# Side chains at the interface: a minibinder for a phage repressor-like protein

An arginine stands out at this site, a long, positively charged side chain beside a helical surface rich in leucine, isoleucine and valine. It belongs to our target, a bacteriophage CI repressor N-terminal domain-containing protein.

Target sequence: MSNTSLVSVLHRLKELTGTSSDSALAKELGVSPQTLSSWKVRESIPYAFCIEAANRHSVSLDWLLLGIGSPARTAQAGPANAAQELLDLVQGLAPADLQALRIQIVDRLRLQELERRLEQLSAAVHSA

Starting binder, 64 residues: SEEEEDSALATRLNSMTRDEQIAFLAEIIERRGVLRALKVALIAKMKWIERALANGEDPMAPPQ

Co-folded model of the target and the binder:
Amino acid sequence: MSNTSLVSVLHRLKELTGTSSDSALAKELGVSPQTLSSWKVRESIPYAFCIEAANRHSVSLDWLLLGIGSPARTAQAGPANAAQELLDLVQGLAPADLQALRIQIVDRLRLQELERRLEQLSAAVHSA
Amino acid sequence: SEEEEDSALATRLNSMTRDEQIAFLAEIIERRGVLRALKVALIAKMKWIERALANGEDPMAPPQ
């Protein structure tokens, strides 16, 4: 009855993003088809992308990762609800999964920072 | 450094009640984004596990 399997998570990600194929999902997530394929081969849940998608689309992380409840967050949804879901996620993960998740998060944050700096550099060049 | 800052935030998180933790992380989510808040929570849990193992406690027990 668990809906934590990678296949189930990818299905809910497709529903959330309005995509119907792995190729379309990869494009929507901003990853190569090879990256998404590697997730499937390793049965590796892409937690960072799930958490960002849940936040962007204002959906419950419990629904996206576990299939529990409905996709819509309650009227009390917001930073406090997201914080509660993050604490529950971290509490429930085994140590190996915590390490894998930390690596994913650090990589994602570094990419976001690089993208921000490239945007700033581009703006500076155009101003000059 | 950014890693030193996140480590300090994680240490603070581990000293809080659950209601305080929710409010603290909610503020980080608003100011820094959800991935930063998750990183802080992860570091805090890893510190909790490390401390529990050093004390001969169950590392998967909920913090209290």

That arginine, target Arg102, forms a salt bridge with binder Glu3. The binder's second helix lies along the target from Pro79 to Asp88, while its third covers target Ile51, Leu86, Val90, Leu101 and Ile105. All structures and binding effects here are model predictions, and experiments might show otherwise. Each design is compared with the baseline, the best design so far.

## Design 1: E3L and E30N

Binder Glu3, in helix 1, pairs with target Arg102, and binder Glu30, in helix 2, touches target Pro79. With both replaced, the design ranks about the same, and the baseline stays. Leu3 loses the salt bridge while Asn30 keeps the proline contact, suggesting that neither charge is essential.

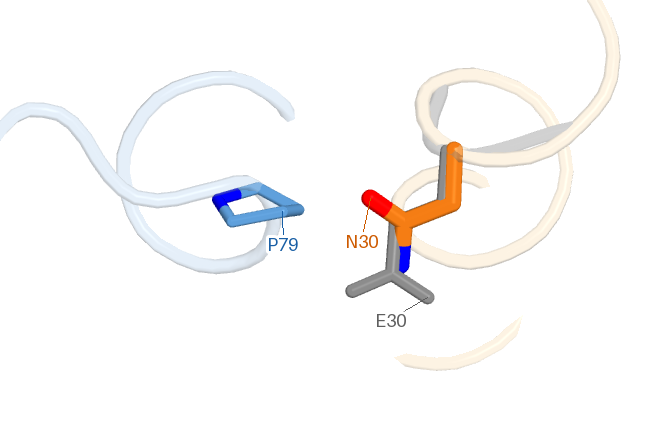
E30N beside target Pro79, with the old side chain gray, the new one orange and target residues blue. In every panel, a dashed line is a polar contact in that particular model; some don't hold up in repeat predictions, and the text doesn't count them.

## Design 2: L38F and A41L

In binder helix 3, Leu38 meets target Ile51, Leu86, Leu101 and Ile105, while Ala41 only grazes target Val90. Predicted affinity is higher, and this becomes the baseline. Phe38 adds target Leu89 and Val90, and Leu41 reaches target Leu86, Leu87 and Val90. The larger side chains probably fill spare hydrophobic space, though their contributions cannot be separated.

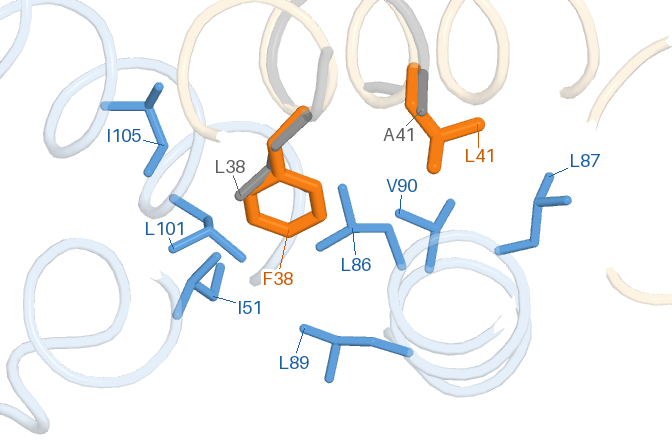
L38F and A41L among target Ile51, Leu86, Leu87, Leu89 and Val90.

## Design 3: V34P and L35I

Early in binder helix 3, Val34 touches target Ile51 and Glu52, and Leu35 spans target Ala48, Ile51, Glu52, Ile105, Arg108 and Leu109. Predicted binding is essentially unchanged, so neither substitution is kept. Pro34 trades target Glu52 for Asn55, and Ile35 loses only target Arg108, apparently leaving similar coverage.

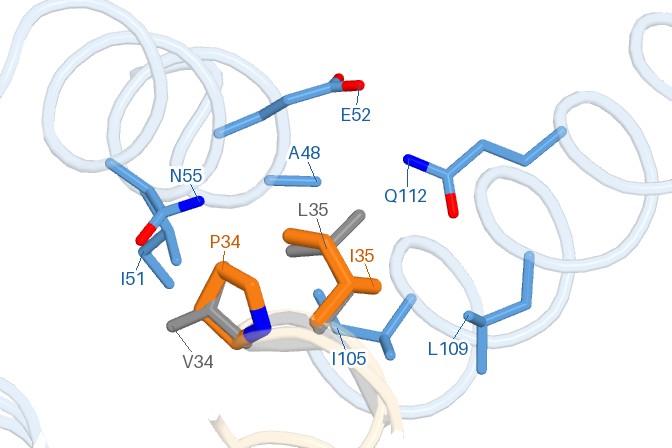
V34P and L35I near target Ala48, Ile51, Glu52 and Asn55.

## Design 4: L35I and F38W

Binder Leu35 and Phe38 both lie against target Ile51 and Ile105. This design ranks worse. Trp38 reaches target Leu61 but leaves Ile51, and Ile35 retains only target Ile105 and Leu109. The bulkier ring may displace its neighbors.

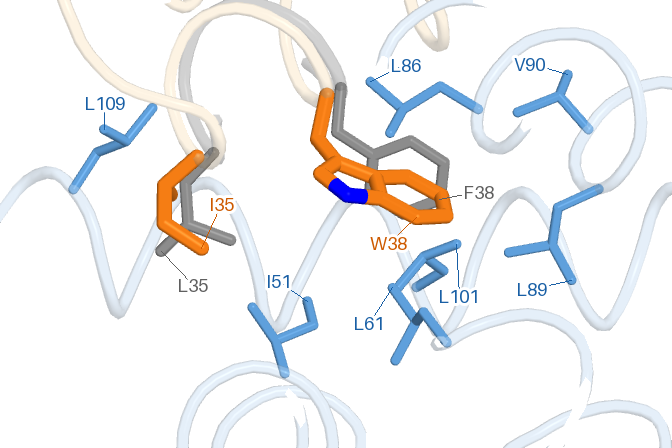
F38W and L35I with target Ile51, Leu61, Leu86 and Leu109.

## Design 5: L25F and L41F

Binder Leu25, in helix 2, shares target Leu87 with binder Leu41. Making both aromatic is predicted to diminish binding sharply. Phe25 adds target Ala83 and Leu86, while Phe41 loses target Leu86. Two rings may crowd a space that suits leucines.

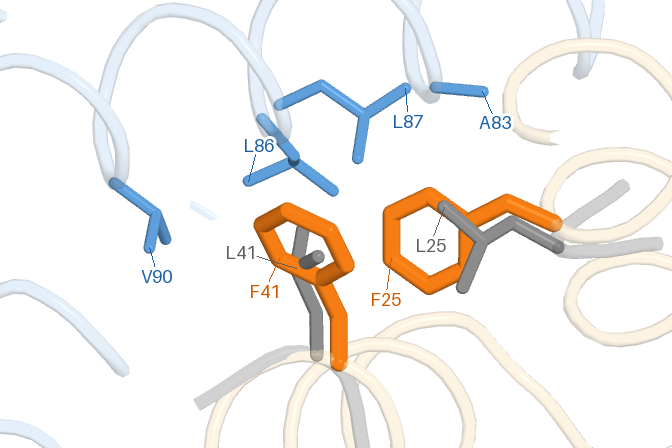
L25F and L41F against target Ala83, Leu86, Leu87 and Val90.

## Design 6: E3Q and L35M

Binder Glu3 pairs with target Arg102, and binder Leu35 bridges the target helices bearing Ile51 and Ile105. The new design is less likely to bind, by the model. Gln3 loses the salt bridge, while Met35 keeps leucine's partners. Since design 1 tolerates losing that bridge, methionine's flexibility may be the cost.

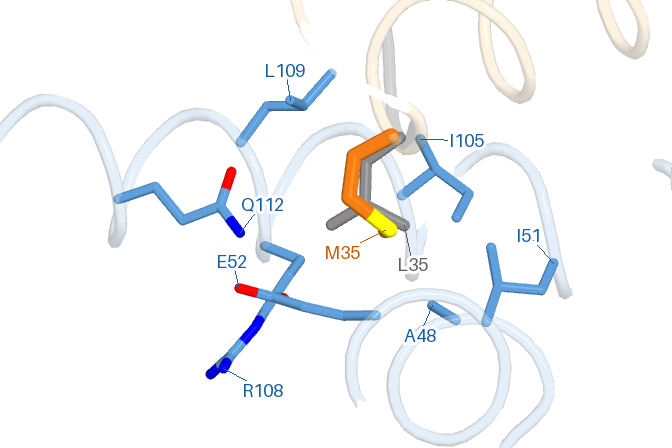
L35M amid target Ala48, Ile51, Ile105 and Leu109.

## Design 7: Q21Y and M46A

Binder Gln21, in helix 2, touches target Leu87, and binder Met46, in helix 3, meets target Leu98, Gln99 and Arg102. The ranking hardly moves, and the baseline stands. Tyr21 keeps its partner, but Ala46 has no lasting contact. Methionine's contacts may matter little, unless tyrosine compensates.

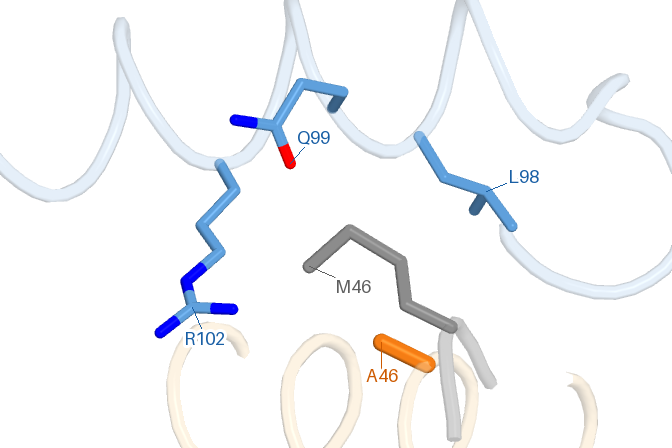
M46A opposite target Leu98, Gln99 and Arg102.

## Design 8: L25K and E30D

Binder Leu25 rests on target Leu87, while binder Glu30 brushes target Pro79. Predicted affinity is far lower. The model cannot place this binder reliably, so there are no contacts to interpret. Putting lysine's charge in a hydrophobic seam is a plausible cause.

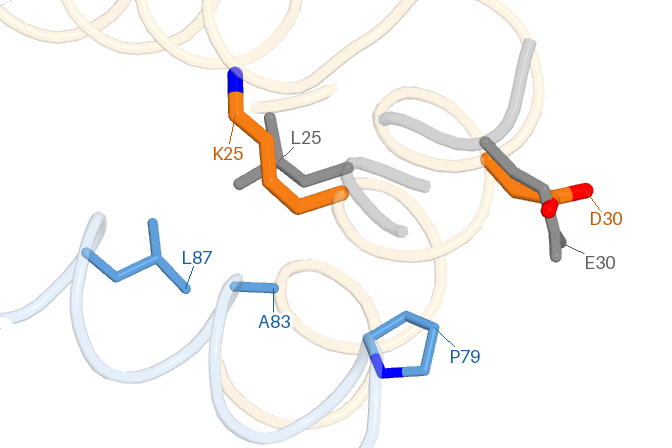
L25K and E30D with target Pro79, Ala83 and Leu87.

## Design 9: I29A and L35T

Binder Ile29, in helix 2, covers target Pro79, Ala82 and Ala83, and binder Leu35 spans two target helices. The pair is predicted to bind worse. Ala29 loses steady contact. Thr35 hydrogen-bonds to target Glu52 but otherwise keeps only target Ile105 and Leu109. The new bond probably cannot repay the lost nonpolar surface.

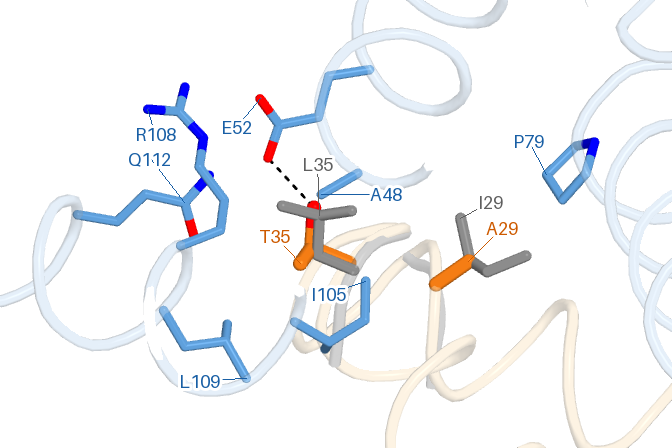
I29A and L35T with target Glu52, Pro79, Ile105 and Leu109.

## Design 10: I22L and L35M

Binder Ile22, in helix 2, touches target Ala80 and Gln84, while binder Leu35 sits between target Ile51 and Ile105. This design ranks far worse. Leu22 exchanges target Ala80 for Ala83 and Leu87, and Met35 again keeps leucine's partners. These modest shifts do not explain so large a drop.

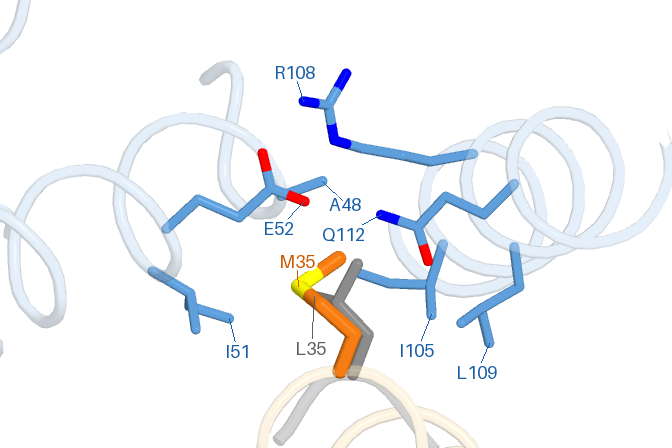
L35M facing target Ile51, Glu52, Ile105 and Arg108.

## Design 11: V34P and M46E

Binder Val34 touches target Ile51 and Glu52, and binder Met46 lies along target Leu98, Gln99 and Arg102. The substitutions are predicted to boost binding, and both enter the baseline. Pro34 meets target Ile51 and Asn55, and Glu46 forms a salt bridge with target Arg102. Charge pairing is a likely reason, though proline, often comfortable at a helix start, may contribute.

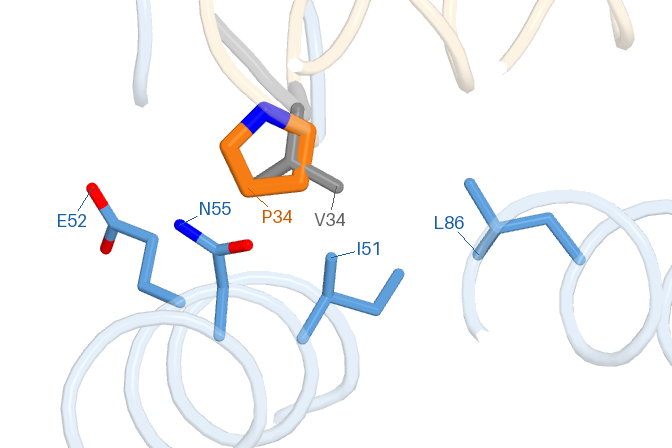
V34P beside target Ile51, Glu52, Asn55 and Leu86.

## Design 12: L25I and L42P

Binder Leu25 contacts target Leu87, and binder Leu42, midway along helix 3, contacts target Leu101 and Arg102. By the model, binding becomes much less likely. The binder shifts, Ile25 moves to target Leu86, and Pro42 makes only glancing contacts. Proline lacks a backbone amide hydrogen and probably disrupts the helix here.

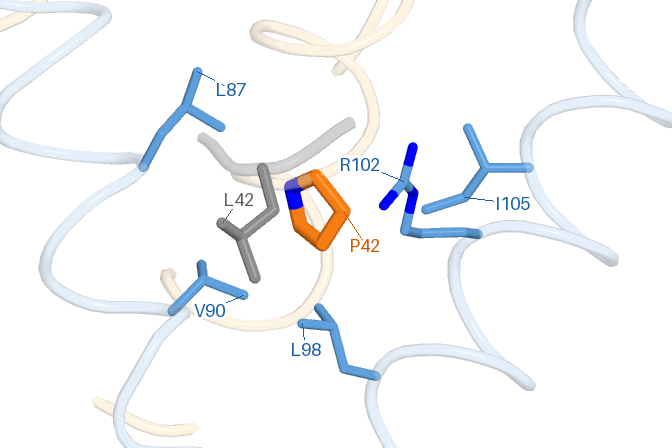
L42P near target Leu87, Val90, Leu98 and Arg102, with the old binder laid onto the new pose.

## Design 13: E30I and L42F

Binder Glu30 leans on target Pro79, and binder Leu42 on target Leu101 and Arg102. Predicted affinity is much lower. Ile30 keeps its contact, but Phe42 trades target Leu101 for Leu98, and binder Phe38 loses target Ile51. The ring may keep helix 3 from seating closely.

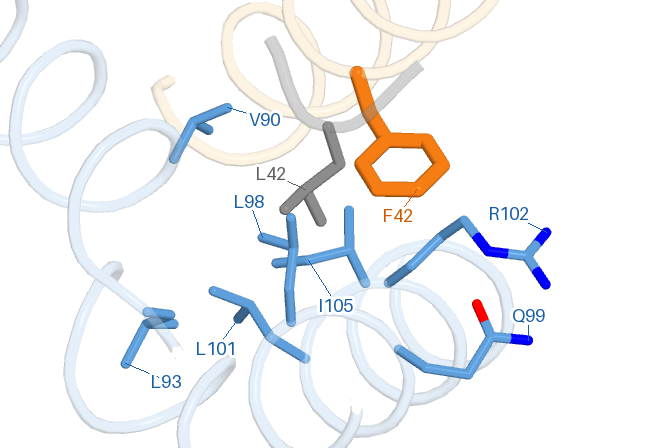
L42F among target Val90, Leu98, Leu101 and Arg102.

## Design 14: L42H and E46N

Binder Leu42 touches target Leu101 and Arg102, and binder Glu46 pairs with that arginine. The result ranks worse. His42 hydrogen-bonds to the arginine but leaves target Leu101, while Asn46 loses the salt bridge. Either loss could outweigh the new bond.

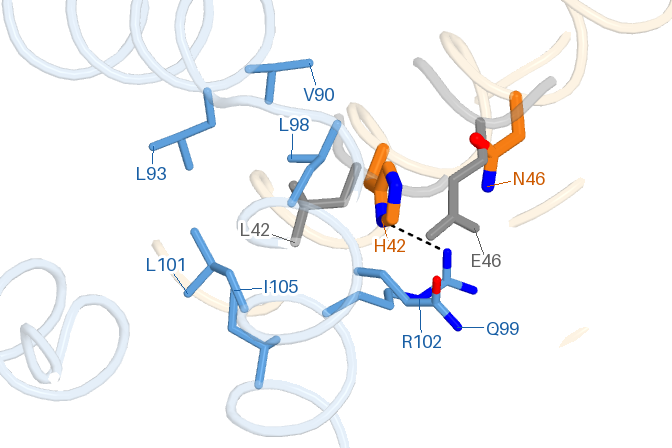
L42H and E46N around target Leu98, Leu101 and Arg102.

## Design 15: L35I and L41N

Binder Leu35 reaches from target Ala48 to Arg108, and binder Leu41 covers target Leu86, Leu87 and Val90. These substitutions are predicted to diminish binding. Ile35 loses target Arg108, and Asn41 hydrogen-bonds to the backbone of target Leu86. Design 3 tolerates L35I, so burying a polar amide is the likelier cost.

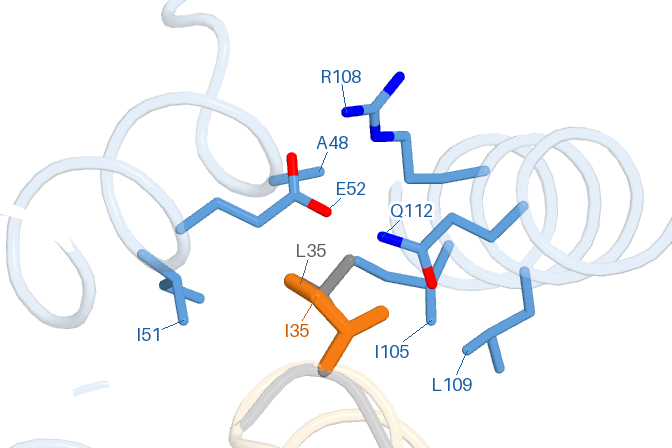
L35I with target Ala48, Ile51, Ile105 and Arg108.

## Design 16: L41F and E46V

Binder Leu41 sits against target Leu86, Leu87 and Val90, while binder Glu46 pairs with target Arg102. This design is predicted to bind far worse, and no dependable arrangement emerges. Valine cannot form the salt bridge, and phenylalanine may crowd the interface, as suspected in design 5.

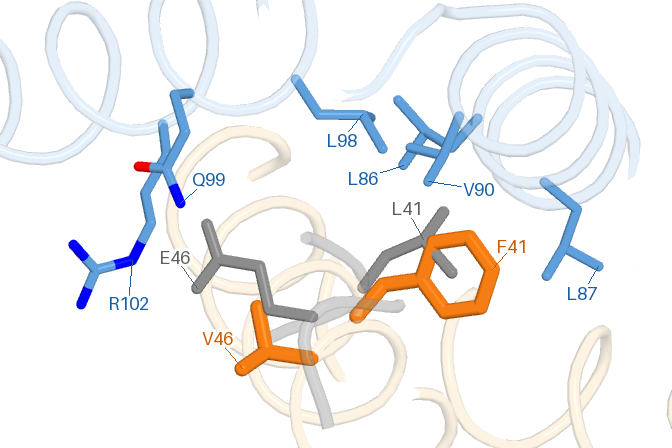
L41F and E46V with target Leu86, Leu87, Val90 and Arg102.

## Design 17: P34D and L41M

Binder Pro34 touches target Ile51 and Asn55, and binder Leu41 touches target Leu86, Leu87 and Val90. The design ranks much worse. Both new residues keep those partners, so the contacts offer little explanation. Aspartate's charge may be unwelcome near target Ile51 and Glu52.

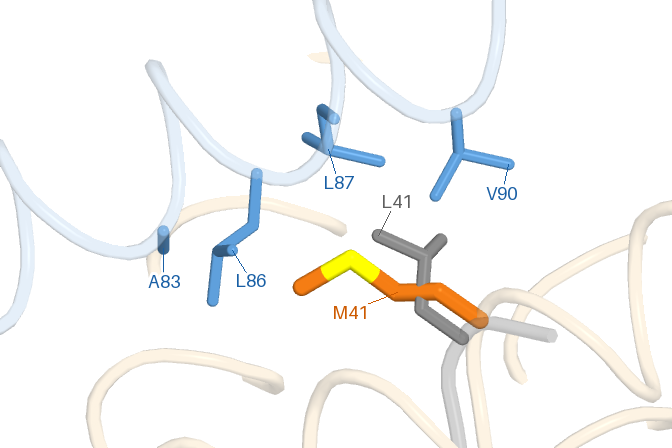
L41M against target Ala83, Leu86, Leu87 and Val90.

## Design 18: D6E and M60D

Binder Asp6, in helix 1, has no lasting target contact, and binder Met60, in a loop, touches target Pro95. Predicted affinity is about level, and the baseline stays. Neither new residue holds a contact, suggesting that both positions are peripheral.

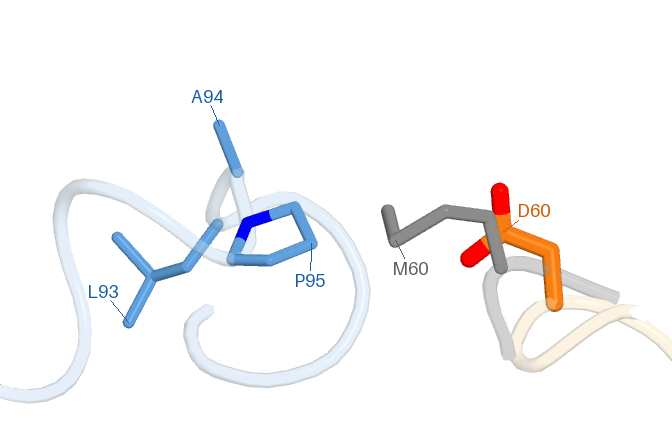
M60D near target Leu93, Ala94 and Pro95.

## What this target wants from a binder

The best overall is design 11, which carries V34P, L38F, A41L and M46E and ranks far better than the start.

Final sequence: SEEEEDSALATRLNSMTRDEQIAFLAEIIERRGPLRAFKVLLIAKEKWIERALANGEDPMAPPQ

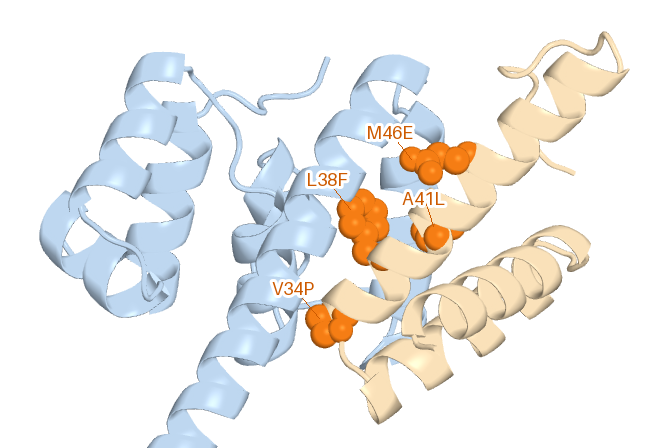
The final complex, with the target pale blue, the binder pale orange and side chains changed from the start as orange spheres.

The predictions favor a closely fitted hydrophobic face on binder helix 3, with phenylalanine at 38 and leucines at 35, 41 and 42, supported by Ile22, Leu25 and Ile29 on helix 2. At the ends of that face, they favor proline at 34 together with a glutamate at 46 that pairs with target Arg102. Binder positions 3, 6, 21 and 60 appear more forgiving.

They disfavor designs with aromatic rings at 25, 41 or 42, tryptophan at 38, polar or charged groups within the hydrophobic face, or proline in mid-helix. Because the substitutions come in pairs, each single-position preference remains an inference.